Target, acyl-CoA thioester hydrolase from Flavobacteriales: MGLLLELKIKKTIMTLEEKILKAETRIFKAVFPSTTNHYDTLFGGTALYHMDEVAFIAATRFSRQKMVTVSSDKIDFKKPIPAGTIIELVGSVTHVGNTSLKVKVEIFIEQMYSDNREKAITGEFTFVAIDDDKQPVSIIKD

Starting binder, a minibinder of 89 residues: VDDDDKEKKKREYYVGDEYVVVEVEKDLKKGELDVYIYIKKKGEFPRRYHISPSSEDEELLEYIKDVLKDILKPFGIDDVYDVLFFVFR

This is the structural model for those sequences.
Amino acid sequence: MGLLLELKIKKTIMTLEEKILKAETRIFKAVFPSTTNHYDTLFGGTALYHMDEVAFIAATRFSRQKMVTVSSDKIDFKKPIPAGTIIELVGSVTHVGNTSLKVKVEIFIEQMYSDNREKAITGEFTFVAIDDDKQPVSIIKD
Amino acid sequence: VDDDDKEKKKREYYVGDEYVVVEVEKDLKKGELDVYIYIKKKGEFPRRYHISPSSEDEELLEYIKDVLKDILKPFGIDDVYDVLFFVFR
Repeated sequence: MGLLLELKIKKTIMTLEEKILKAETRIFKAVFPSTTNHYDTLFGGTALYHMDEVAFIAATRFSRQKMVTVSSDKIDFKKPIPAGTIIELVGSVTHVGNTSLKVKVEIFIEQMYSDNREKAITGEFTFVAIDDDKQPVSIIKD
Repeated sequence: VDDDDKEKKKREYYVGDEYVVVEVEKDLKKGELDVYIYIKKKGEFPRRYHISPSSEDEELLEYIKDVLKDILKPFGIDDVYDVLFFVFR
């Protein structure tokens, strides 16, 4: 009886590593001509918008707190993203501070008719957890 | 090592109670480009951007132009030509 209750209590406590893995967010999008520039590649501002969205979702899924984006760092456009491809955006929590957390976002190009996959864009997004008065609060880690 | 190989251009904008800074640094020796954007609105957290492309291919520089245009447009800053001229030099 007591041992089973103790095991149930331990089972309900999620480790920080488990919270990070559970918060990982993947979004797939098709790149249509309506979202591309005159080079037939995805608009850079549209790409950044999608990265911001994925990062916000990952940060929110980790913390379940109000989060504000305070920086987008080391945004690297490695390859243009052609129309007629599929992109995968992956948002991963990489650092959990006291009131802030960082989310790495990667965009991969996937060809429609082959298994080729290549990294096109990367960046790091920093969020601060806030209360209803927009003051920084501690991030919930359990 | 020669510090004179870096070129930089900075533009500041005061729009109502909003403050925007755009800074571009170009390391001519290493061929590195860094774009920094800082936005501060009264009563809000500042927002920072740092864009550091691995390549100066024309298509990839167009991404920087698109991003600058989208970030700056809400502030009525639609003449980014001076900054883009520095980037595309």

What does the target offer a binder? One region is a strand, Val68 to Phe77, whose backbone can pair with a strand of the binder. Beside it lie greasy surfaces (Val70, Phe77, Pro80, Val128), the small residues Gly44 and Gly45, and charges of both signs: Asp52, Asp73 and Asp76 against Lys74, Lys78 and Lys134. The starting binder meets this site with strand 4, roughly Arg47 to Ser52, and with helix 1, which includes Glu58 to Ile71.

Structures and outcomes here are computed, not measured: each verdict is a model's own estimate of how well the interface holds, and whether any design truly binds is unknown. Each variant is built on the running best, which at first is the starting binder.

## Variant 1: Glu58, Tyr63, Ile64, Val67

Can helix 1 take four changes at once? They are valine in place of Glu58, glutamate in place of Tyr63, valine in place of Ile64 and serine in place of Val67. Tyr63 is the busiest: its side chain hydrogen-bonds to the target's backbone at Leu42 and Ile81 and packs against Gly44, Phe77, Pro80 and Ile121. Ile64 and Val67 both meet Phe77, and Glu58 only grazes Tyr39.

The modelled interaction stays about level, and the running best is unchanged. Glu63 gives up much of the packing but gains a hydrogen bond to Thr41, while Val58 now packs on Tyr39. Perhaps these gains offset the losses.

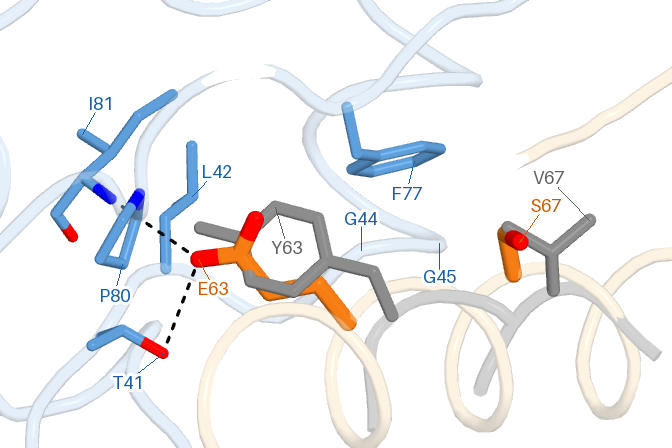
Glutamate in place of Tyr63 and serine in place of Val67, near Thr41, Leu42, Gly44, Phe77 and Pro80, with the old side chains gray, the new ones orange and the target's residues blue. These views use one predicted model apiece and draw its polar contacts as dashes; the text follows the consensus of the predictions, so the two can differ.

## Variant 2: His50 and Glu62

How much depends on His50, in the middle of strand 4? Its backbone pairs with Ser72, Lys74 and Ile75, and its ring packs on Lys74. Asparagine takes its place, and methionine replaces Glu62, a helix residue resting on the target's Tyr39.

The modelled interaction gets far weaker, so both changes are dropped. The model finds no settled placement for this binder, which leaves no new contacts to read. Asparagine is smaller than histidine and lacks its aromatic ring, which may matter, but the methionine could be equally to blame.

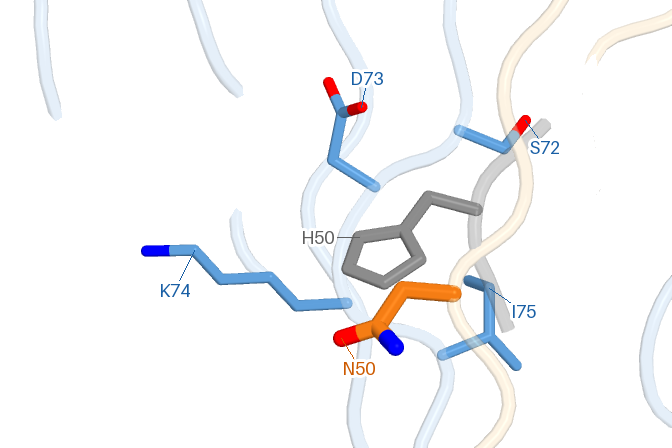
Asparagine in place of His50, laid onto the earlier design's pose, near Ser72, Asp73, Lys74 and Ile75.

## Variant 3: Arg48, Tyr49, Leu60, Asp66

What if strand and helix change together? Leucine comes in place of Arg48, which packs on Ser71; phenylalanine in place of Tyr49, which packs on Leu48 and Ser72; valine in place of Leu60, which covers Phe77, Lys78, Lys79 and Pro80; and tryptophan in place of Asp66, whose side chain hydrogen-bonds to the backbone of Gly44.

The modelled interaction gets weaker, and the running best stands. The two strand residues keep their contacts. On the helix, Val60 reaches only Phe77, and Trp66 loses Gly44 and merely brushes Tyr39. The likelier causes are therefore the shorter side chain at 60 and the uncharged, bulky one at 66.

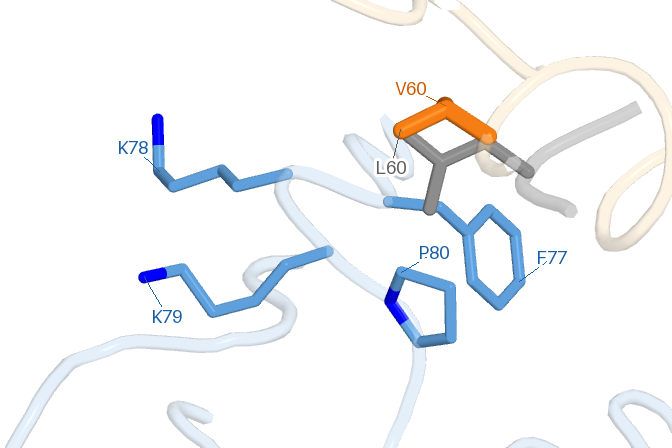
Valine in place of Leu60, near Phe77, Lys78, Lys79 and Pro80.

## Variant 4: Asp4, Pro46, His50, Glu62

Would a larger ring serve better at position 50? Tyrosine replaces His50, while aspartate replaces Glu62, isoleucine replaces Pro46, which lightly touches Val70, and serine replaces Asp4, which has no steady contact with the target.

Here the modelled interaction becomes far weaker, and nothing is carried forward. No reliable placement emerges, so the contacts cannot say which change does the harm. Asp62 keeps the charge of Glu62 but is shorter, which may cost it Tyr39.

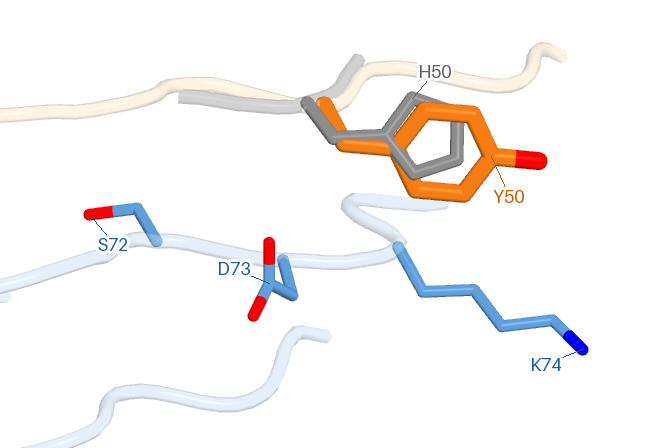
Tyrosine in place of His50, near Ser72, Asp73 and Lys74.

## Variant 5: Phe45, His50, Ser52, Leu60

Does more aromatic surface help? Phe45, in the loop before strand 4, sits among Val68, Val70, Val128, Ile130 and Pro136, and tryptophan takes its place. Tyrosine replaces both His50 and Ser52, whose backbone pairs with Ile75, and methionine replaces Leu60.

The modelled interaction gets weaker; the running best remains the starting binder. Trp45 keeps all the old packing and adds a hydrogen bond to the backbone of Lys134, so its own contacts don't explain the drop. Elsewhere, Met60 holds only Phe77, and the neighboring Ser54 loses its hydrogen bonds to Asp76, which may be part of the cost.

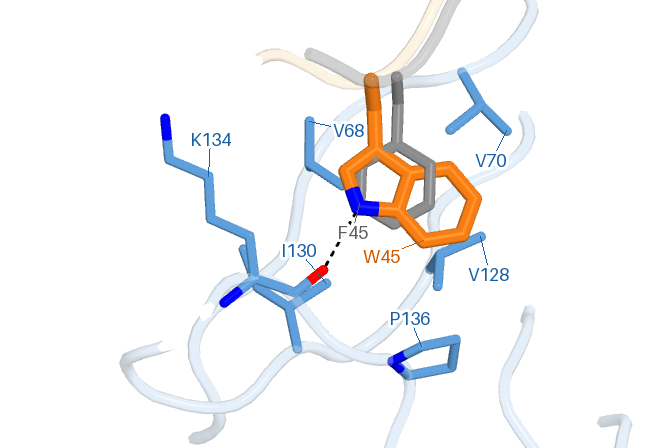
Tryptophan in place of Phe45, near Val68, Val70, Val128, Ile130, Lys134 and Pro136.

## Variant 6: Ile51, Ser52, Leu60, Asp66

Can polar and greasy residues trade places? Serine replaces Ile51, which packs on Ile75 and Phe77, and isoleucine replaces its neighbor Ser52. On the helix, tyrosine replaces Leu60 and glutamate replaces Asp66.

The modelled interaction turns far weaker, and all four changes are set aside. The placement is too uncertain to read. A small polar serine at 51 would be expected to give up greasy contact, though the set cannot isolate it.

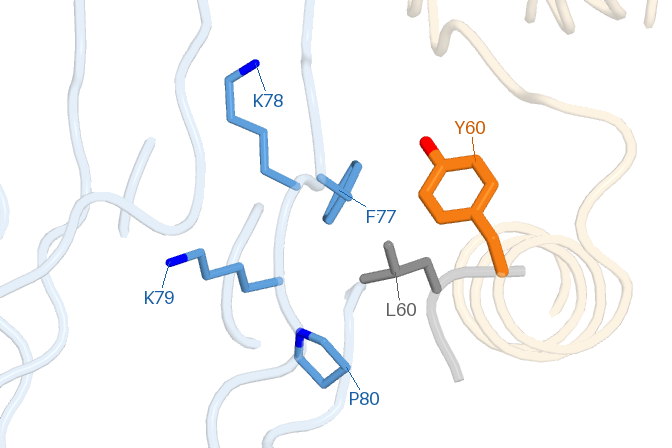
Tyrosine in place of Leu60, near Phe77, Lys78, Lys79 and Pro80.

## Variant 7: Arg48 and Tyr49

What do two neighbors on strand 4 contribute? Glutamine replaces Arg48, whose backbone pairs with Val70 and Ser72, and glutamate replaces Tyr49, which lies on Leu48 and Ser72.

The modelled interaction gets far weaker, leaving the running best in place. Again the model commits to no arrangement. Putting a charge where an aromatic ring met Leu48 is a plausible cause, but the glutamine arrives with it.

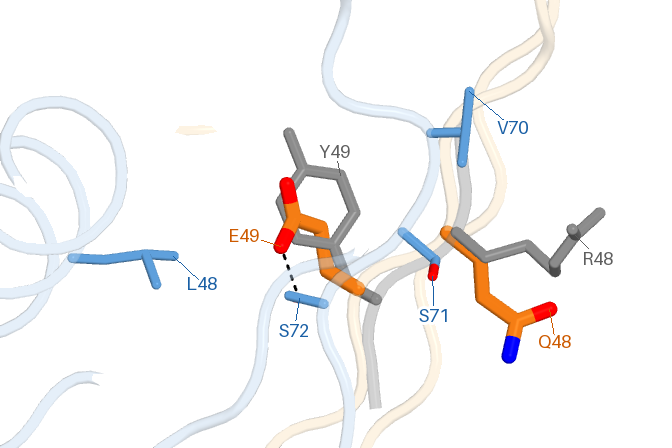
Glutamine in place of Arg48 and glutamate in place of Tyr49, near Leu48, Val70, Ser71 and Ser72.

## Variant 8: Arg48 and Ser54

Could a positive charge make more of Asp76? Arginine replaces Ser54, a loop residue that hydrogen-bonds to Asp76 through both backbone and side chain. Tyrosine replaces Arg48.

The modelled interaction is weaker, and neither change is kept. Yet Arg54 does form a salt bridge with Asp76 and packs on Phe77 and Lys78, while Tyr48 keeps the strand pairing but loses Ser71. The contacts don't account for the result.

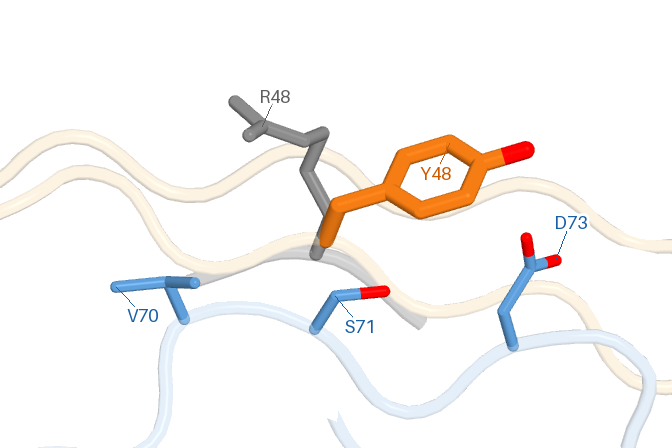
Tyrosine in place of Arg48, near Val70, Ser71 and Asp73.

## Variant 9: Phe45 and Tyr63

What if two large rings shrink? Leucine replaces Phe45, with its five greasy neighbors, and asparagine replaces Tyr63, with its two hydrogen bonds and broad packing.

The modelled interaction gets stronger, and this variant becomes the running best. Leu45 keeps Val70 and Val128; Asn63 keeps its hydrogen bond to the backbone of Leu42 and its packing on Gly44 and Phe77. Ser52 and Ser54 now also pair with the backbone of Phe77. Perhaps smaller side chains allow that extra pairing, but the two changes cannot be separated.

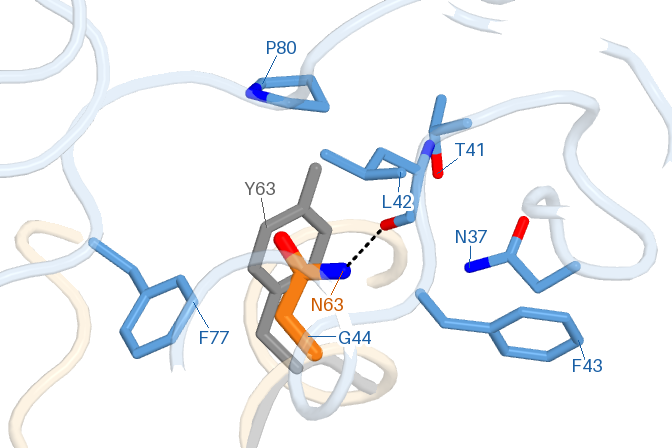
Asparagine in place of Tyr63, near Leu42, Phe43, Gly44, Phe77 and Pro80.

## Variant 10: Arg47, Tyr49, Ser52, Ser54

How far can strand 4 be rewritten? Threonine replaces Arg47, which forms a salt bridge with Asp52, hydrogen-bonds to Ser72 and packs on Thr69 and Val70. Leucine replaces Tyr49, tryptophan replaces Ser52, and aspartate replaces Ser54.

The modelled interaction gets far weaker; the running best is still variant 9. No trustworthy contacts remain to compare. Threonine has no charge to offer Asp52, and Asp54 brings a negative charge to Asp76, so either could contribute.

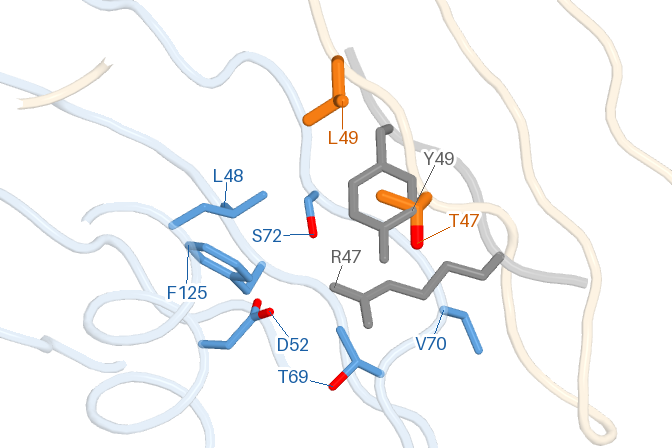
Threonine in place of Arg47 and leucine in place of Tyr49, laid onto the earlier design's pose, near Leu48, Asp52, Thr69, Val70 and Ser72.

## Variant 11: Lys30 and Asp66

Does a longer acid help at position 66? Glutamate replaces Asp66, which bonds to the backbone of Gly44 and packs there. Glutamate also replaces Lys30, which has no steady contact with the target.

The modelled interaction barely moves, so the running best keeps its aspartate. Glu66 still bonds to the backbone of Gly44, and it adds a hydrogen bond to Asn37 and packing on Phe43. Its greater length probably explains the added reach, though not the level result.

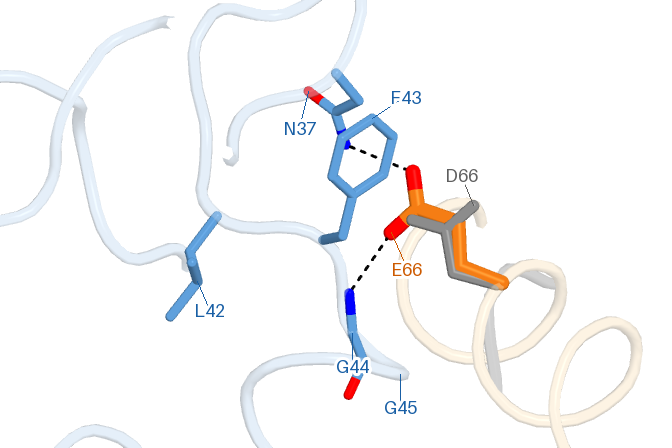
Glutamate in place of Asp66, near Asn37, Phe43 and Gly44.

## Variant 12: Ser54, Asp66, Asp70, Ile71

Is it the charge at 66 that counts, or only the polarity? Glutamine replaces Asp66. Alongside it, alanine replaces Ser54, glutamate replaces Asp70, which packs on Gly45, and threonine replaces Ile71, which skims Leu48.

The modelled interaction gets weaker, and the running best holds. Gln66 touches Phe43 but loses Gly44; Ala54 loses its side-chain bond to Asp76; Thr71 touches nothing steadily. Fewer polar contacts probably matter, with the blame shared.

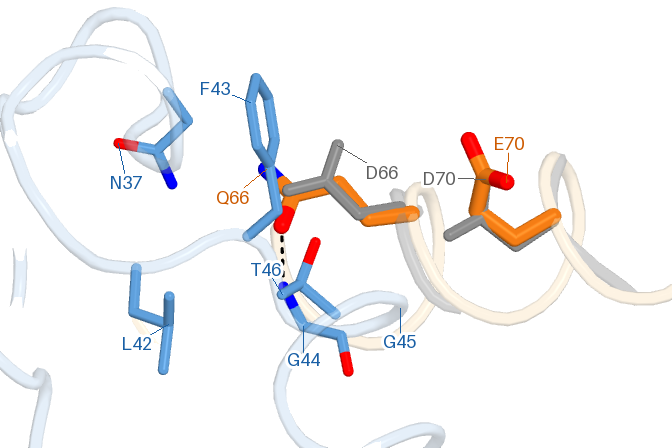
Glutamine in place of Asp66 and glutamate in place of Asp70, near Phe43, Gly44 and Gly45.

## Variant 13: Asp34, Ser52, Ser54, Asp66

And if Glu66 returns in other company? It comes with lysine in place of Ser52, asparagine in place of Ser54, and asparagine in place of Asp34, which just touches Lys74.

The modelled interaction is weaker, and all four changes are left behind. Glu66 again reaches Asn37 and Phe43. But the backbone pairing of residues 52 and 54 with Phe77 is gone, and so is Asn63's bond to Leu42. Those losses may outweigh the gain.

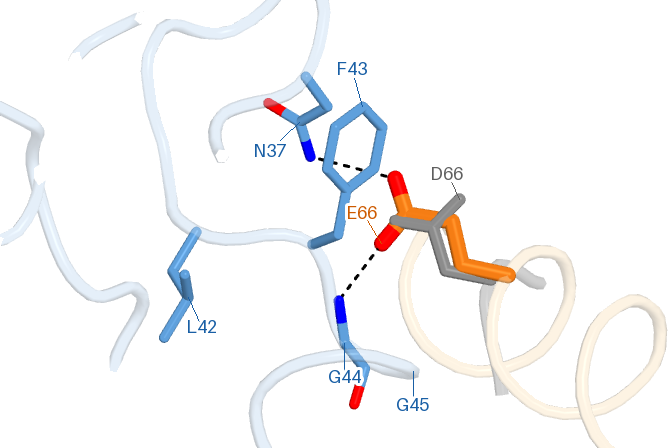
Glutamate in place of Asp66, near Asn37, Leu42, Phe43 and Gly44.

## Variant 14: Pro46, Ser52, Glu58, Glu62

Will a negative charge do at position 52? Aspartate replaces Ser52, tryptophan replaces Pro46, phenylalanine replaces Glu58, which hydrogen-bonds to Tyr39, and isoleucine replaces Glu62, which packs on His38 and Tyr39.

The modelled interaction gets far weaker, and the running best is untouched. The model settles on no pose. An acid at 52 would sit in a region that holds Asp76, a possible repulsion, but three other changes cloud the picture.

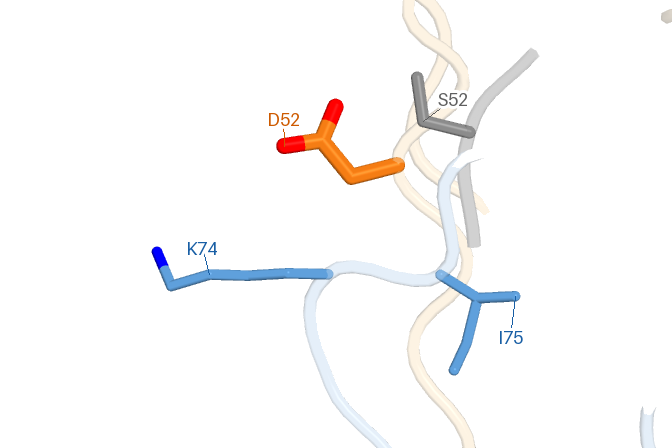
Aspartate in place of Ser52, near Lys74 and Ile75.

## Variant 15: Ser52, Glu62, Val67, Asp70

Can the helix lose bulk and flip a charge? Alanine replaces Val67, which packs on Gly44 and Phe77, and lysine replaces Glu62. Alanine also replaces Ser52, and glutamate replaces Asp70.

The modelled interaction weakens, so the running best carries on. Lys62 keeps Tyr39 but not His38, Ala67 keeps Phe77 but not Gly44, and Ser54 and Ala52 lose their pairing with Phe77. That lost pairing is a reasonable suspect.

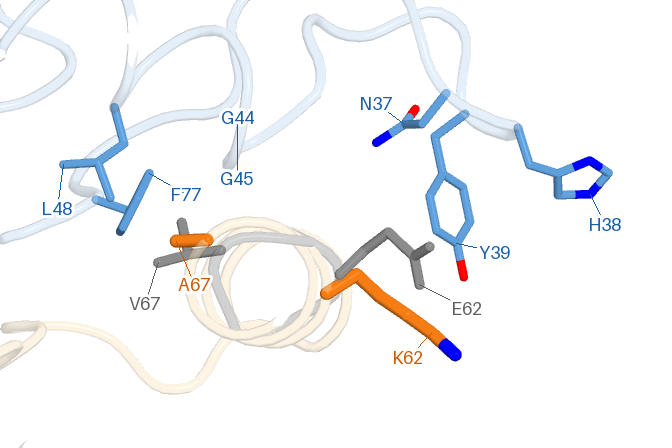
Alanine in place of Val67 and lysine in place of Glu62, near His38, Tyr39, Gly44 and Phe77.

## Variant 16: Glu59 and Val67

What does Ala67 do with fewer companions? Here it joins only valine in place of Glu59, which packs on Tyr39 and Pro80.

The modelled interaction is essentially unchanged, and the running best stays. Val59 keeps both neighbors and adds Thr41, as a greasy side chain plausibly can, while Ala67 only grazes its surroundings.

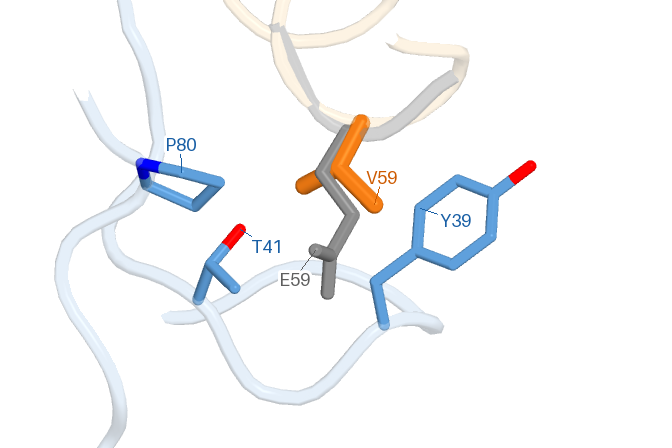
Valine in place of Glu59, near Tyr39, Thr41 and Pro80.

## Variant 17: Ile51, Ser52, Asp66, Val67

Can changes already seen apart work together? Lysine replaces Ser52, glutamate replaces Asp66, and alanine replaces Val67, now with leucine in place of Ile51.

The modelled interaction gets stronger, and all four changes enter the running best. Lys52 keeps its backbone pairing with Ile75 and Phe77 and forms a salt bridge with Asp76. Glu66 holds Asn37, Phe43 and the backbone of Gly44. Leu51 keeps Ile75 only. Opposite charges meeting at Asp76 probably help, though the gain belongs to the set.

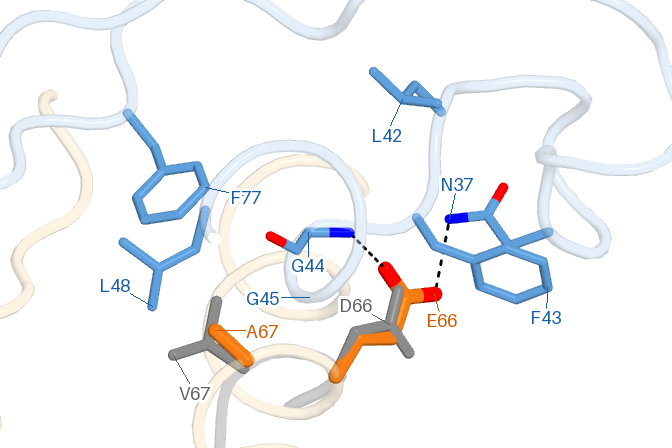
Glutamate in place of Asp66 and alanine in place of Val67, near Asn37, Phe43, Gly44, Leu48 and Phe77.

## Variant 18: Arg48, Ser54, Glu58, Glu66

What if Glu66 gives way to a greasy side chain? Methionine replaces it, with threonine in place of Arg48, glycine in place of Ser54 and asparagine in place of Glu58.

The modelled interaction gets far weaker, and the running best stays as variant 17 left it. Met66 keeps Phe43 but loses Asn37 and Gly44. Gly54 loses Asp76, and Lys52 loses its salt bridge there. Thr48 keeps the pairing and even bonds to Ser71, so the lost polar contacts look the likelier cause.

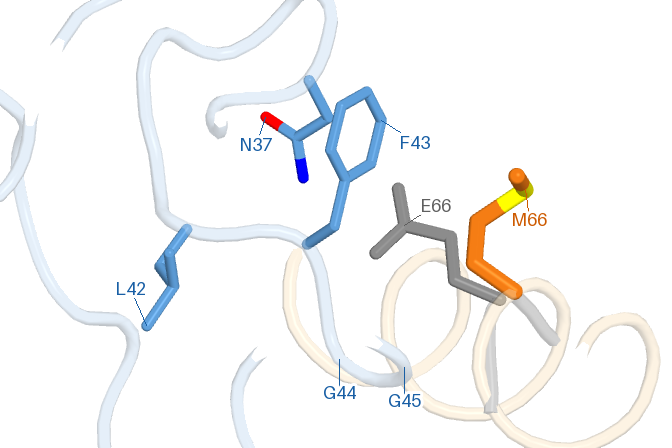
Methionine in place of Glu66, near Asn37, Phe43 and Gly44.

## What this target wants

The best design overall is variant 17, with a modelled interaction far stronger than the starting binder's: VDDDDKEKKKREYYVGDEYVVVEVEKDLKKGELDVYIYIKKKGELPRRYHLKPSSEDEELLENIKEALKDILKPFGIDDVYDVLFFVFR

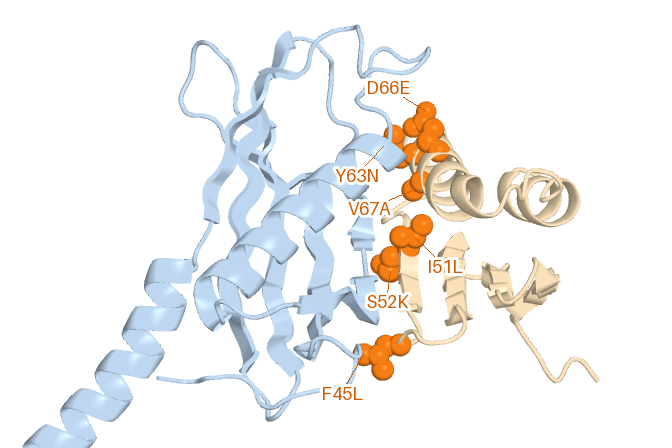
The whole final complex, target pale blue and binder pale orange, with the side chains that differ from the start as orange spheres.

So what do the predictions favor? First, a strand that pairs with the target from Val70 to Phe77. Within it, Arg47 answers Asp52, and Tyr49 covers Leu48. Every set that changes Arg47, Arg48, Tyr49 or His50 comes out weaker, so these are best left alone, although no variant tests one of them singly.

At 52, a lysine that reaches Asp76 appears in the best design, but also in a weaker one, so its company matters. At 54, serine is the safe choice: arginine, aspartate, alanine, asparagine and glycine all appear in weaker sets. At 45 and 51, leucine fits the greasy surface, while tryptophan at 45 and serine at 51 belong to weaker sets.

On the helix, position 66 wants an acid that can bond to the backbone of Gly44. Glutamate also reaches Asn37, though its sets range from far weaker to stronger; tryptophan, glutamine and methionine appear only in weaker ones. Leu60 and Glu62 are best kept, since every set that replaces either is weaker. Asparagine suits 63, and 67 tolerates a small residue.

What is best avoided? Acids near Asp76, and greasy side chains where Glu66 makes its hydrogen bonds. Most changes were tested in groups, so these are leanings of the model, not rules.